User: Here are the target, an excisionase family DNA-binding protein from Actinomycetes, and a starting antibody Fv.

Target: MPTSEHSQNDLLSVSQAAALVGVSLDTIRRWDNDGRIQSVRTPTGHRRFRRGDVEALLQPSPAAPADTTAVSA

Starting design: VH: QVQLVQSGAEVKKPGSSVKVSCKASGGTFITSNTSWVRQAPGQGLEWMGGIRPILGKINYAQKFQGRVTITADESTSTAYMELSSLRSEDTAVYYCARKLWSIELDRTVPVWGQGTMVTVSS VL: QSVLTQPPSVSGAPGQRVTISCTGGNSITGPDSEFHWYQQLPGAAPKLLIYGPDSRQSGVPDRFSGSQSGTSASLAITGLQADDEADYYCQSHDIRLGAQFFGGGTQLTVL

Here is the predicted structure of the unmutated complex.
């Protein structure tokens, strides 16, 4: 599988996007409906999300204070 | 029917380690993400850390950094939390939690394991 | 201290309405945060009541309701009953840090 060059353009289902961010499906759908993230639709109307766009939601806010409550392993 | 089943209670000596397992069975879990929470007697709920396998990320609460190790085995639907250098204040009930997709409700709900009592005493 | 602030106690008479607040800072919680509420009866494990922020878990009576405004969430209990006497915890998260937070808990007394 080509994984490195195109992984940011991989299309994620709602459930995969939810798992990546660590929120519920309900929250991903709400964010799409509210314009916080943008889906594309399959021919059958199912939501798909670009992995790069989903990962961008995890970027620190420029105004956010330094994290003192959690660390990554 | 839908369950997170944790390993049984343990009695440990100070300075040792404990490893708690959490196996998911039944139903459709939306993610293999697993979160670990503990509650000491008479105390509140305290998040210890969690794993998000799709990101390849493990996050620990700062309080436990260096003492806690969280892993997952996706082939057995089992997550593990190991806490080392145990002290008496680590006596607590340890819980795992995951998110379940409820097909009936078309919504995501957190599901918790039954808890694992760990007692640290000399 | 807890990142999420709850009052340490609330009380009400049977049949009354009580609310329990849960407030985080802007850098920790916001409109994209999920708030959950748990009930813990004496000697029992925590039980999910409300998830994200206004959905009731199956089997929870509709006199329990949740709401969110900005960085704050609220649990309302109407028609208060003696069996509602318990500790209540809110939970939220920070998706950027992958961290979850619990409030310090609120002890509800039914007078």
């Amino acid at each position: 599988m080509p994984t490195s060059e195109h992984s940011q353009n991989d299309l994620l289902s709602v459930s995969q996007a939810a798992a990546l961010v660590g929120v519920s499906l309900d929250t991903i759908r709400r964010w799409d409906n509210d314009g916080r993230i943008q889906s594309v639709r399959t021919p059958t109307g199912h939501r798909r999300f670009r992995r790069g766009d989903v990962e961008a939601l995890l970027q620190p806010s420029p105004a956010a204070p330094a994290d003192t409550t959690a660390v990554s392993a | 029917q839908v369950q997170l089943v944790q390993s049984g209670a343990e009695v440990k000596k100070p300075g040792s380690s404990v490893k708690v397992s959490c196996k998911a069975s039944g139903g459709t879990f939306i993610t293999s993400n697993t979160s670990w929470v503990r509650q000491a007697p008479g105390q509140g709920l305290e998040w210890m850390g969690g794993i998000r396998p799709i990101l390849g990320k493990i996050n620990y609460a700062q309080k436990f950094q260096g003492r806690v190790t969280i892993t997952a085995d996706e082939s057995t639907s089992t997550a593990y939390m190991e806490l080392s250098s145990l002290r008496s204040e680590d006596t607590a009930v340890y819980y795992c939690a995951r998110k379940l997709w409820s097909i009936e409700l078309d919504r995501t709900v957190p599901v918790w394991g039954q808890g694992t009592m760990v007692t640290v005493s000399s | 201290q807890s990142v999420l602030t709850q009052p340490p106690s609330v009380s009400g008479a049977p049949g009354q309405r009580v609310t329990i607040s849960c407030t985080g800072g802007n850098s920790i919680t916001g409109p994209d945060s999920e708030f959950h509420w748990y009930q813990q009866l004496p000697g029992a494990a925590p039980k999910l009541l409300i998830y994200g922020p206004d959905s009731r878990q199956s089997g929870v009576p509709d006199r329990f309701s949740g709401s969110q405004s900005g960085t704050s969430a609220s649990l309302a209990i109407t028609g208060l009953q003696a069996d509602d006497e318990a500790d209540y915890y809110c939970q939220s998260h920070d998706i950027r840090l992958g961290a979850q937070f619990f409030g310090g808990g609120t002890q509800l007394t039914v007078l």

How does the antibody sit?

Reply: Heavy Ile54 and Leu55 and light Ile95 cover a hydrophobic patch formed by target Ala19, Leu20, Val21 and Leu58. Around it, heavy Asp106, heavy Arg107 and light Asp32 form salt bridges with target Arg29, Asp26 and Arg36, respectively. Numbering runs sequentially along each chain.

All structures and binding effects here are computed, and none has been tested experimentally. Each step mutates the incumbent, the best design so far.

User: What's the binding outcome of heavy D106S/light L97F?

Reply: A predicted reduction, so the starting design stays. Serine cannot keep heavy Asp106's salt bridge to target Arg29, while light Leu97 only grazes target Asp67 and Thr69. The lost charge may matter, but the variant cannot be placed reliably.

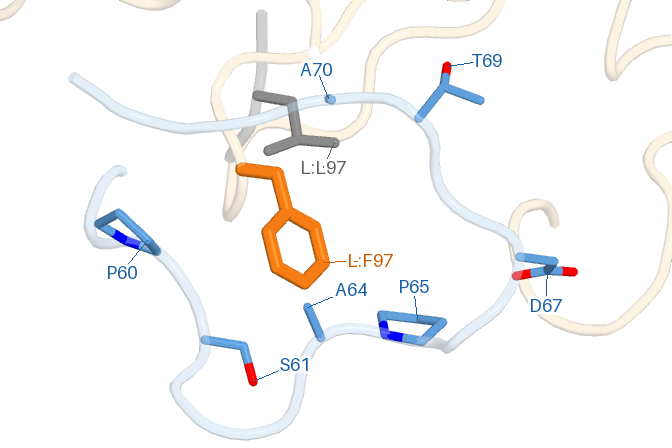
Light L97F near target Pro65, Asp67 and Thr69, with the old side chain gray, the new one orange and target residues blue. Throughout, dashed lines are the polar contacts of just the one model drawn; the text follows the consensus of the predictions, so the two can differ.

User: Is heavy I58P/light D32G bad news for binding?

Reply: Yes, predicted binding suffers, and the pair is dropped. Proline lacks an amide hydrogen, which could disrupt heavy Ile58's backbone hydrogen bond with target Ala73. Glycine removes the light Asp32 side chain that meets target Trp31 and Arg36. Without a dependable pose, either remains a suspect.

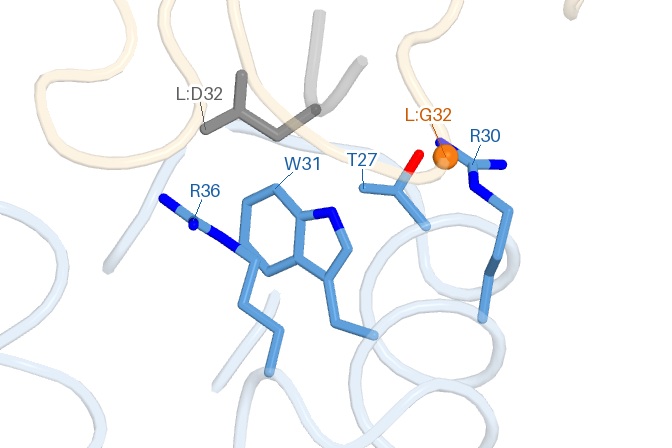
Light D32G, overlaid on the incumbent's pose, near target Arg30, Trp31 and Arg36.

User: If heavy I103D/light I95F were built, would it beat the incumbent?

Reply: Most likely, according to the predictions, and it becomes the incumbent. Heavy Ile103 has no stable partner, whereas aspartate hydrogen-bonds to target Ser13 and Ser15, including the latter's backbone. A carboxylate suits such a helix start, where backbone amides are exposed. Light Phe95 retains isoleucine's contacts with target Val21 and Leu58, and its larger ring also reaches Val23 and Trp31. Both mutations plausibly help.

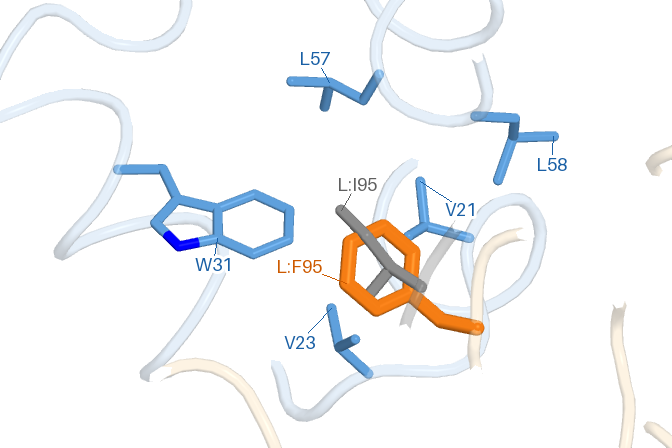
Light I95F among target Val21, Val23, Trp31 and Leu58.

User: Pick the word for binding with heavy D103S/T108Y: stronger or weaker?

Reply: Weaker, by a large predicted margin, so the incumbent holds. Serine is shorter than heavy Asp103 and uncharged, so it may lose the bonds to target Ser13 and Ser15. Tyrosine adds bulk where heavy Thr108 brushes target Ser24 and Leu25. No trustworthy pose shows the new contacts.

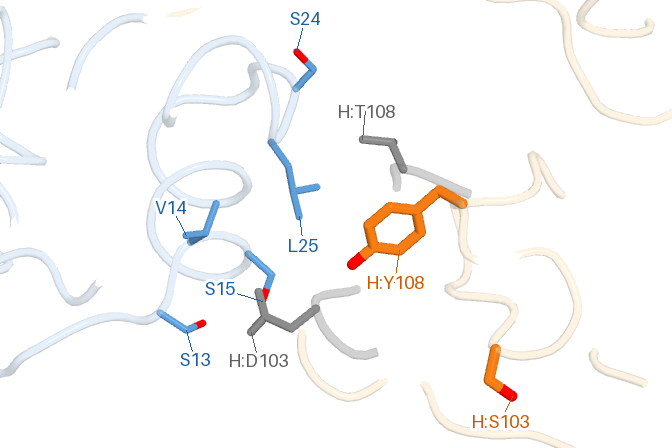
Heavy D103S/T108Y, overlaid on the incumbent's pose, near target Ser13, Ser15, Ser24 and Leu25.

User: Describe the binding consequence of heavy R52E/L55I.

Reply: Decline, predicted to be steep, so neither is kept. Heavy Arg52 hydrogen-bonds to the backbone of target Leu20 and Val21, a donor role glutamate cannot fill. Isoleucine branches differently from heavy Leu55, which rests against target Leu20 and Leu58. How the variant docks is uncertain.

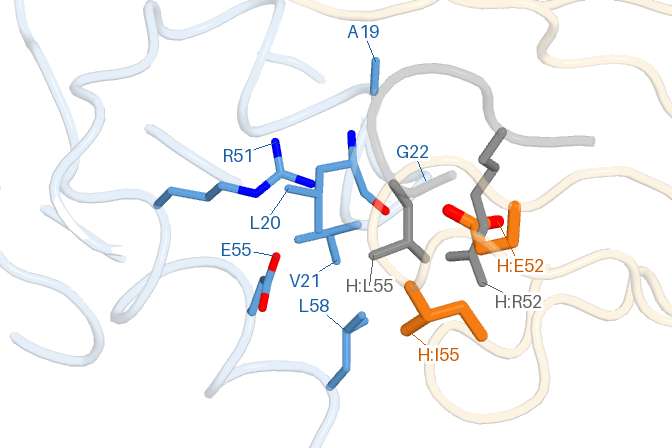
Heavy R52E/L55I, overlaid on the incumbent's pose, near target Leu20, Val21 and Leu58.

User: Is heavy T31S/D103Y a poorer binder than the incumbent?

Reply: Yes, it is expected to be much poorer and is discarded. Serine trims a methyl from heavy Thr31, which touches target Gln16 and Ala19. Tyrosine replaces heavy Asp103's compact charge with a bulky ring, probably a poor match for target Ser13 and Ser15, though the pose is unresolved.

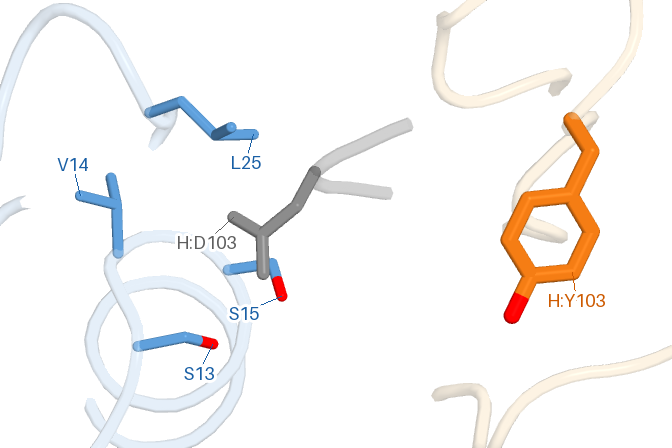
Heavy D103Y, overlaid on the incumbent's pose, near target Ser13, Val14 and Ser15.

User: What happens to binding with heavy W101F/light H93R?

Reply: A large predicted improvement, making this the incumbent. Heavy Trp101 spans target Ser15, Ala18, Ala19, Gly22, Val23 and Leu25; phenylalanine keeps just Ser15, Ala18 and Ala19. Light His93 hardly reaches the target, but arginine hydrogen-bonds to target Val21's backbone and lies against Gly22. The antibody also shifts. Perhaps the smaller ring makes room for arginine, though their contributions cannot be separated.

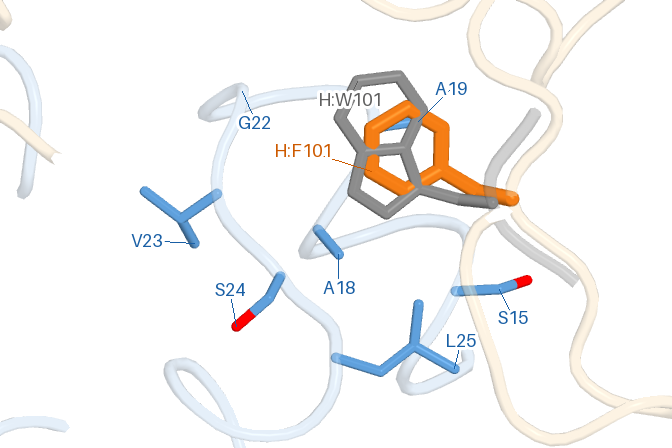
Heavy W101F near target Ser15, Ala18, Ala19 and Val23.

User: Does heavy F101L/light E34W spell trouble for binding?

Reply: Yes, modelled binding falls sharply, and the incumbent stays. Leucine removes heavy Phe101's flat ring from target Ala18 and Ala19. Tryptophan probably cannot reproduce light Glu34's hydrogen bonds to target Thr27 and the Ser24 backbone. No reliable pose emerges to check this.

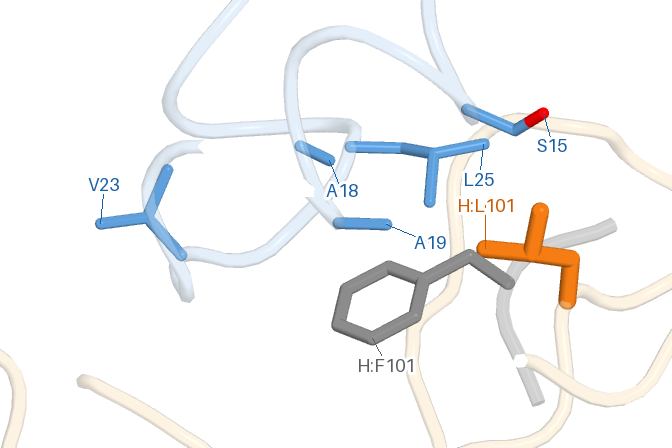
Heavy F101L, overlaid on the incumbent's pose, near target Ser15, Ala18 and Ala19.

User: Would heavy D103N/T108K, once built, outbind the incumbent?

Reply: Probably not; it is predicted to fall far short and is set aside. Heavy Lys108 gains a salt bridge to target Asp26, where threonine only skims Leu25. But heavy Asn103 leaves target Ser13 and Ser15 for Arg29, and heavy Asp106 ends up near the like-charged target Asp26. These costs apparently outweigh the bridge.

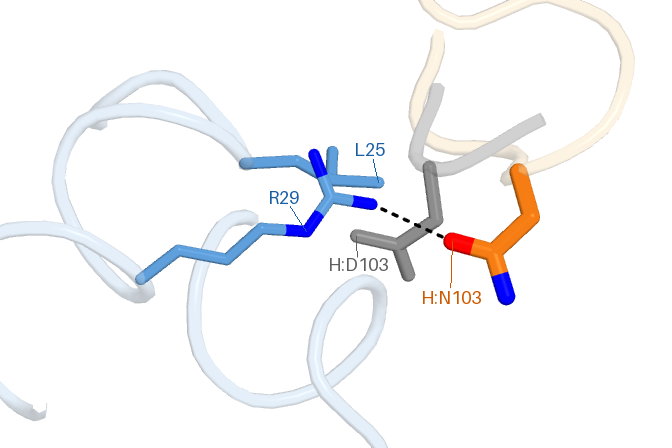
Heavy D103N near target Leu25 and Arg29, with the incumbent overlaid on the new pose.

User: Stronger or weaker binding for heavy F101W/D103L?

Reply: Much weaker in the prediction, so nothing carries forward. Leucine cannot form heavy Asp103's side-chain hydrogen bonds to target Ser13 and Ser15. Restoring heavy Trp101 beside target Ala18 and Ala19 might also crowd light Arg93, but the placement is too uncertain to tell.

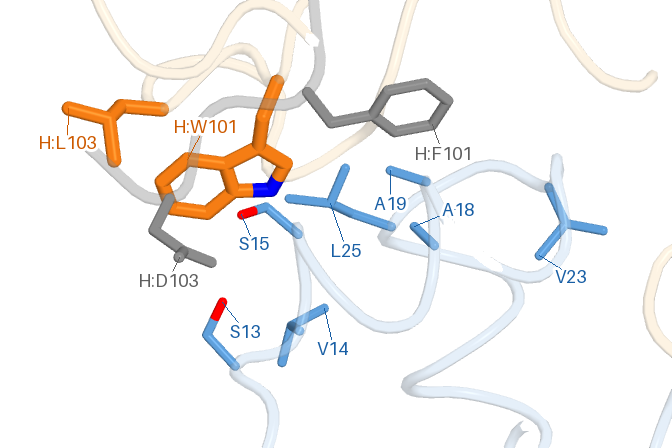
Heavy F101W/D103L, overlaid on the incumbent's pose, near target Ser13, Ser15, Ala18 and Ala19.

User: What does heavy S102K/D103N do to binding?

Reply: Decline, and a large computed one; the incumbent remains. Heavy Ser102 grazes target Ser15 and Leu25, while lysine finds no lasting partner. Heavy Asn103 merely brushes target Ser15, giving up aspartate's hydrogen bonds. Elsewhere, salt bridges form to target Arg48 and Asp26 as the one to Arg29 breaks. Asparagine again fails to mimic aspartate, suggesting that charge matters here.

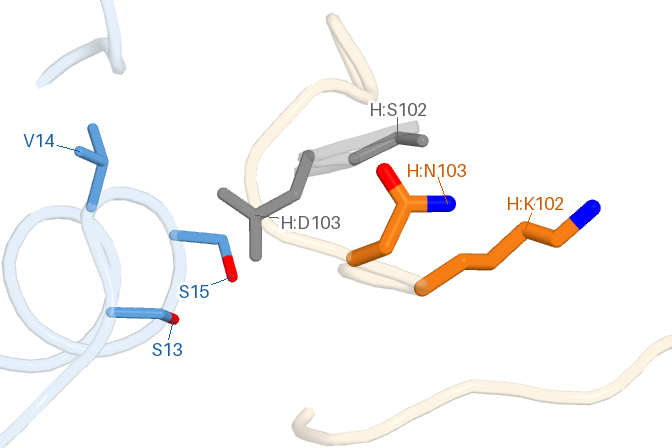
Heavy S102K/D103N near target Ser13, Val14 and Ser15.

User: Does heavy L55R/light D32E bind more poorly than the incumbent?

Reply: Yes, far more poorly as modelled, so it is dropped. Arginine brings charge to heavy Leu55's greasy contact with target Leu20 and Leu58. Glutamate keeps light Asp32's charge but lengthens its reach beside target Trp31 and Arg36. With no settled pose, the cause stays open.

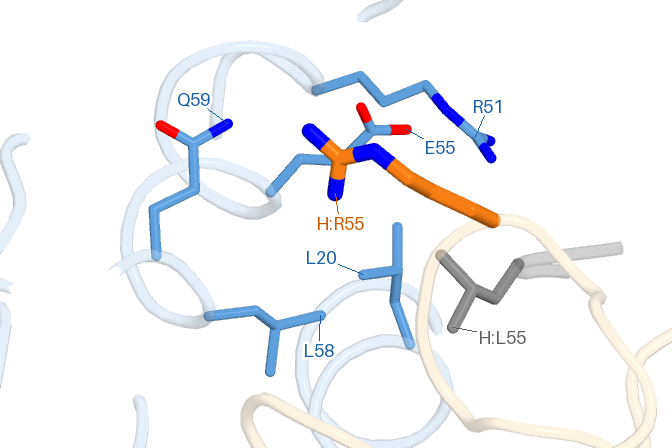
Heavy L55R, overlaid on the incumbent's pose, near target Leu20, Arg51 and Leu58.

User: What's the binding outcome of heavy N33H/L55E?

Reply: A large predicted reduction, leaving the incumbent in place. Histidine may disturb heavy Asn33's hydrogen bond to target Ala19's backbone, and burying heavy Glu55 against target Leu20 and Leu58 should be costly. Both are inferences, since the variant has no convincing pose.

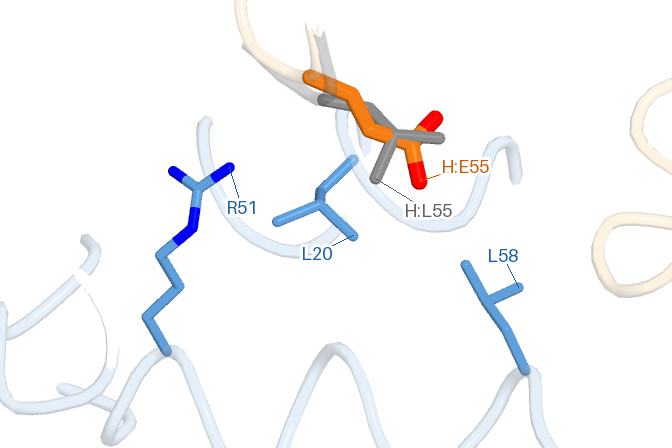
Heavy L55E, overlaid on the incumbent's pose, near target Leu20, Arg51 and Leu58.

User: Is heavy F101S/T108S bad news?

Reply: Yes, predicted binding suffers badly, and neither stays. Heavy Ser101 loses the ring's packing on target Ala18 and Ala19 and scarcely meets Ser15. The antibody shifts, and heavy Asp103 loses its bond to target Ser15's backbone. Heavy Ser108 skims target Leu25 just as threonine does, so the missing ring is the likelier cause.

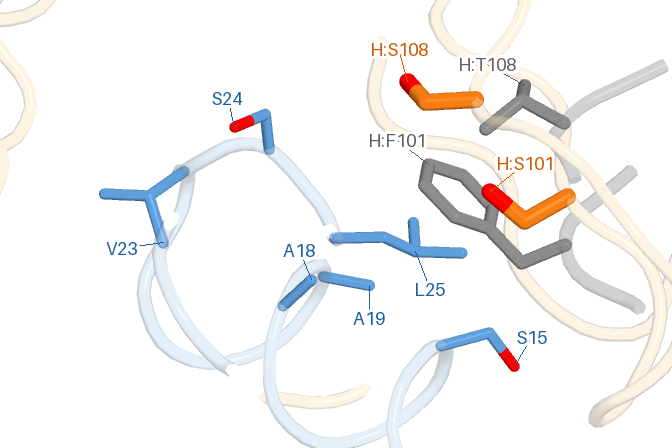
Heavy F101S/T108S near target Ser15, Ala18, Ala19 and Leu25.

User: Supposing heavy L55T/F101D were made, would it beat the incumbent?

Reply: Probably not; its computed binding falls far short, so it is rejected. Heavy Thr55 keeps leucine's contact with target Leu20 but loses Leu58. Heavy Asp101 touches target Ser15 and Leu25, abandoning Ala18 and Ala19. Both mutations give up hydrophobic contact, which may explain the drop.

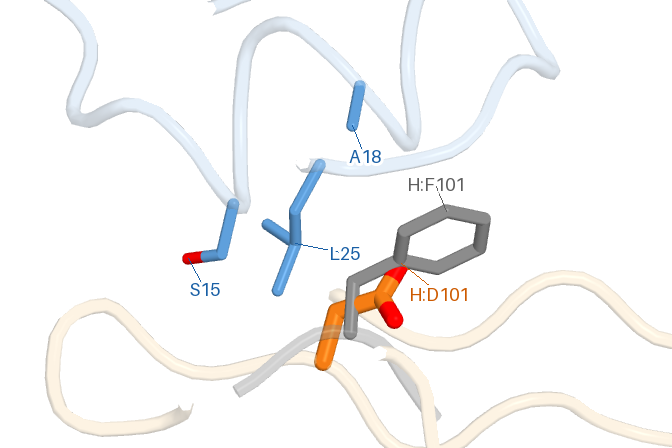
Heavy F101D near target Ser15, Ala18 and Leu25, with the incumbent overlaid on the new pose.

User: Which fits heavy T108R/light R96K: stronger or weaker?

Reply: Weaker, by a wide predicted margin, so the incumbent stands. Heavy Arg108 trades threonine's faint touch on target Leu25 for no consistent contact. Light Lys96 keeps arginine's bond to target Gln59's backbone but loses its packing against Leu58 and Pro60. Heavy Asp106's bridge to target Arg29 also disappears, and these losses may add up.

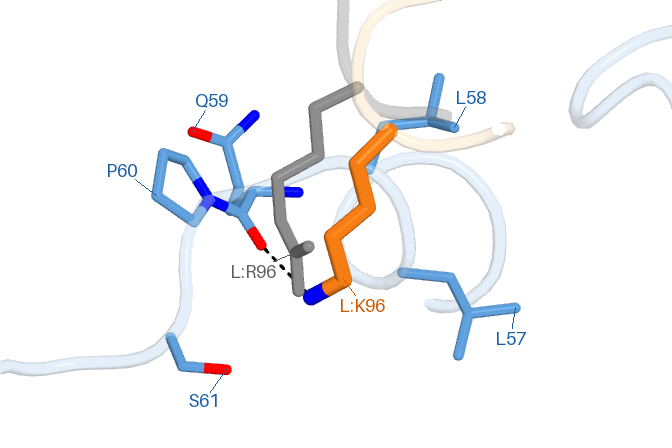
Light R96K near target Leu58, Gln59 and Pro60.

User: A verdict on the binding consequence of heavy I54L/light S55K?

Reply: Improvement, by prediction, and it becomes the incumbent. Light Ser55 hardly reaches target Asp26, whereas lysine forms a salt bridge with it. Heavy Leu54 keeps isoleucine's contacts with target Gln16, Leu20 and Arg51 but releases Ala19. Light Asp32 also gains a bridge to target Arg30. The new charge pairs are a plausible explanation, although neither mutation is tested alone.

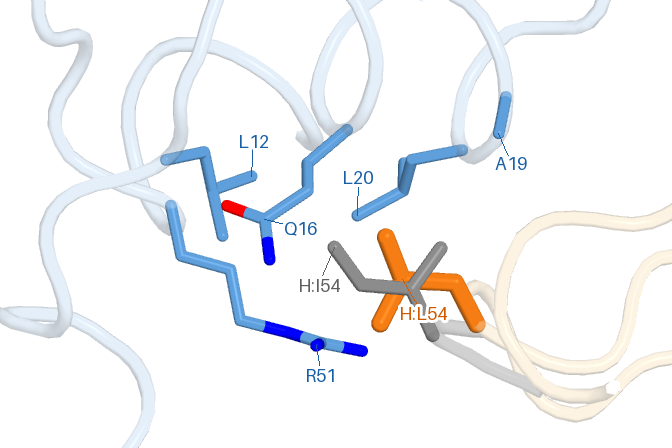
Heavy I54L near target Gln16, Ala19, Leu20 and Arg51.

User: Which design is best overall?

Reply: The one carrying heavy I54L/W101F/I103D and light S55K/H93R/I95F. It is predicted to bind far better than the start, with a confidently modelled interface.

Final design: VH: QVQLVQSGAEVKKPGSSVKVSCKASGGTFITSNTSWVRQAPGQGLEWMGGIRPLLGKINYAQKFQGRVTITADESTSTAYMELSSLRSEDTAVYYCARKLFSDELDRTVPVWGQGTMVTVSS VL: QSVLTQPPSVSGAPGQRVTISCTGGNSITGPDSEFHWYQQLPGAAPKLLIYGPDKRQSGVPDRFSGSQSGTSASLAITGLQADDEADYYCQSRDFRLGAQFFGGGTQLTVL

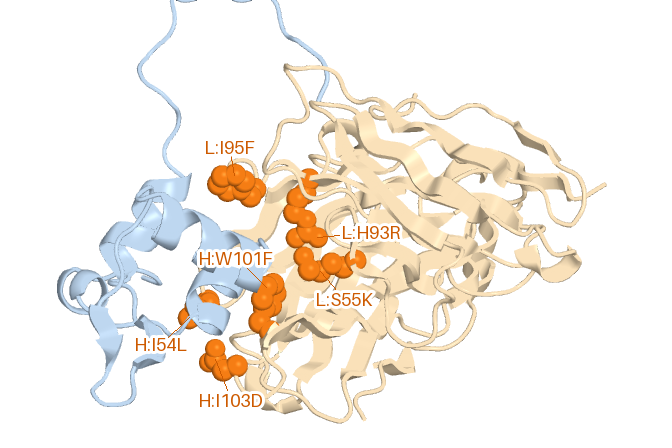
The final complex, with the target pale blue, the binder pale orange and side chains that differ from the start as orange spheres.

User: What does this target want from a binder?

Reply: The predictions favor a hydrophobic center: heavy Phe101 on target Ala18 and Ala19, heavy Leu54 and Leu55 around target Leu20, and light Phe95 against target Val21, Val23, Trp31 and Leu58.

They also favor well-placed hydrogen bonds. Heavy Asp103 offers a short carboxylate to target Ser13 and Ser15, and light Glu34 engages target Ser24 and Thr27. Heavy Asn33, heavy Arg52 and light Arg93 supply donors to the target backbone from Ala19 to Gly22, while light Arg96 holds the stretch around target Leu58. At the rim, opposite charges pair: heavy Asp106 with target Arg29, light Asp32 with target Arg30 and Arg36, and light Lys55 with target Asp26.

Because mutations come in pairs, lessons about single positions are inferences. Still, the predictions argue against replacing heavy Asp103, putting charged or polar residues at heavy 55, removing the aromatic ring at heavy 101, or gaining a salt bridge at the expense of these contacts.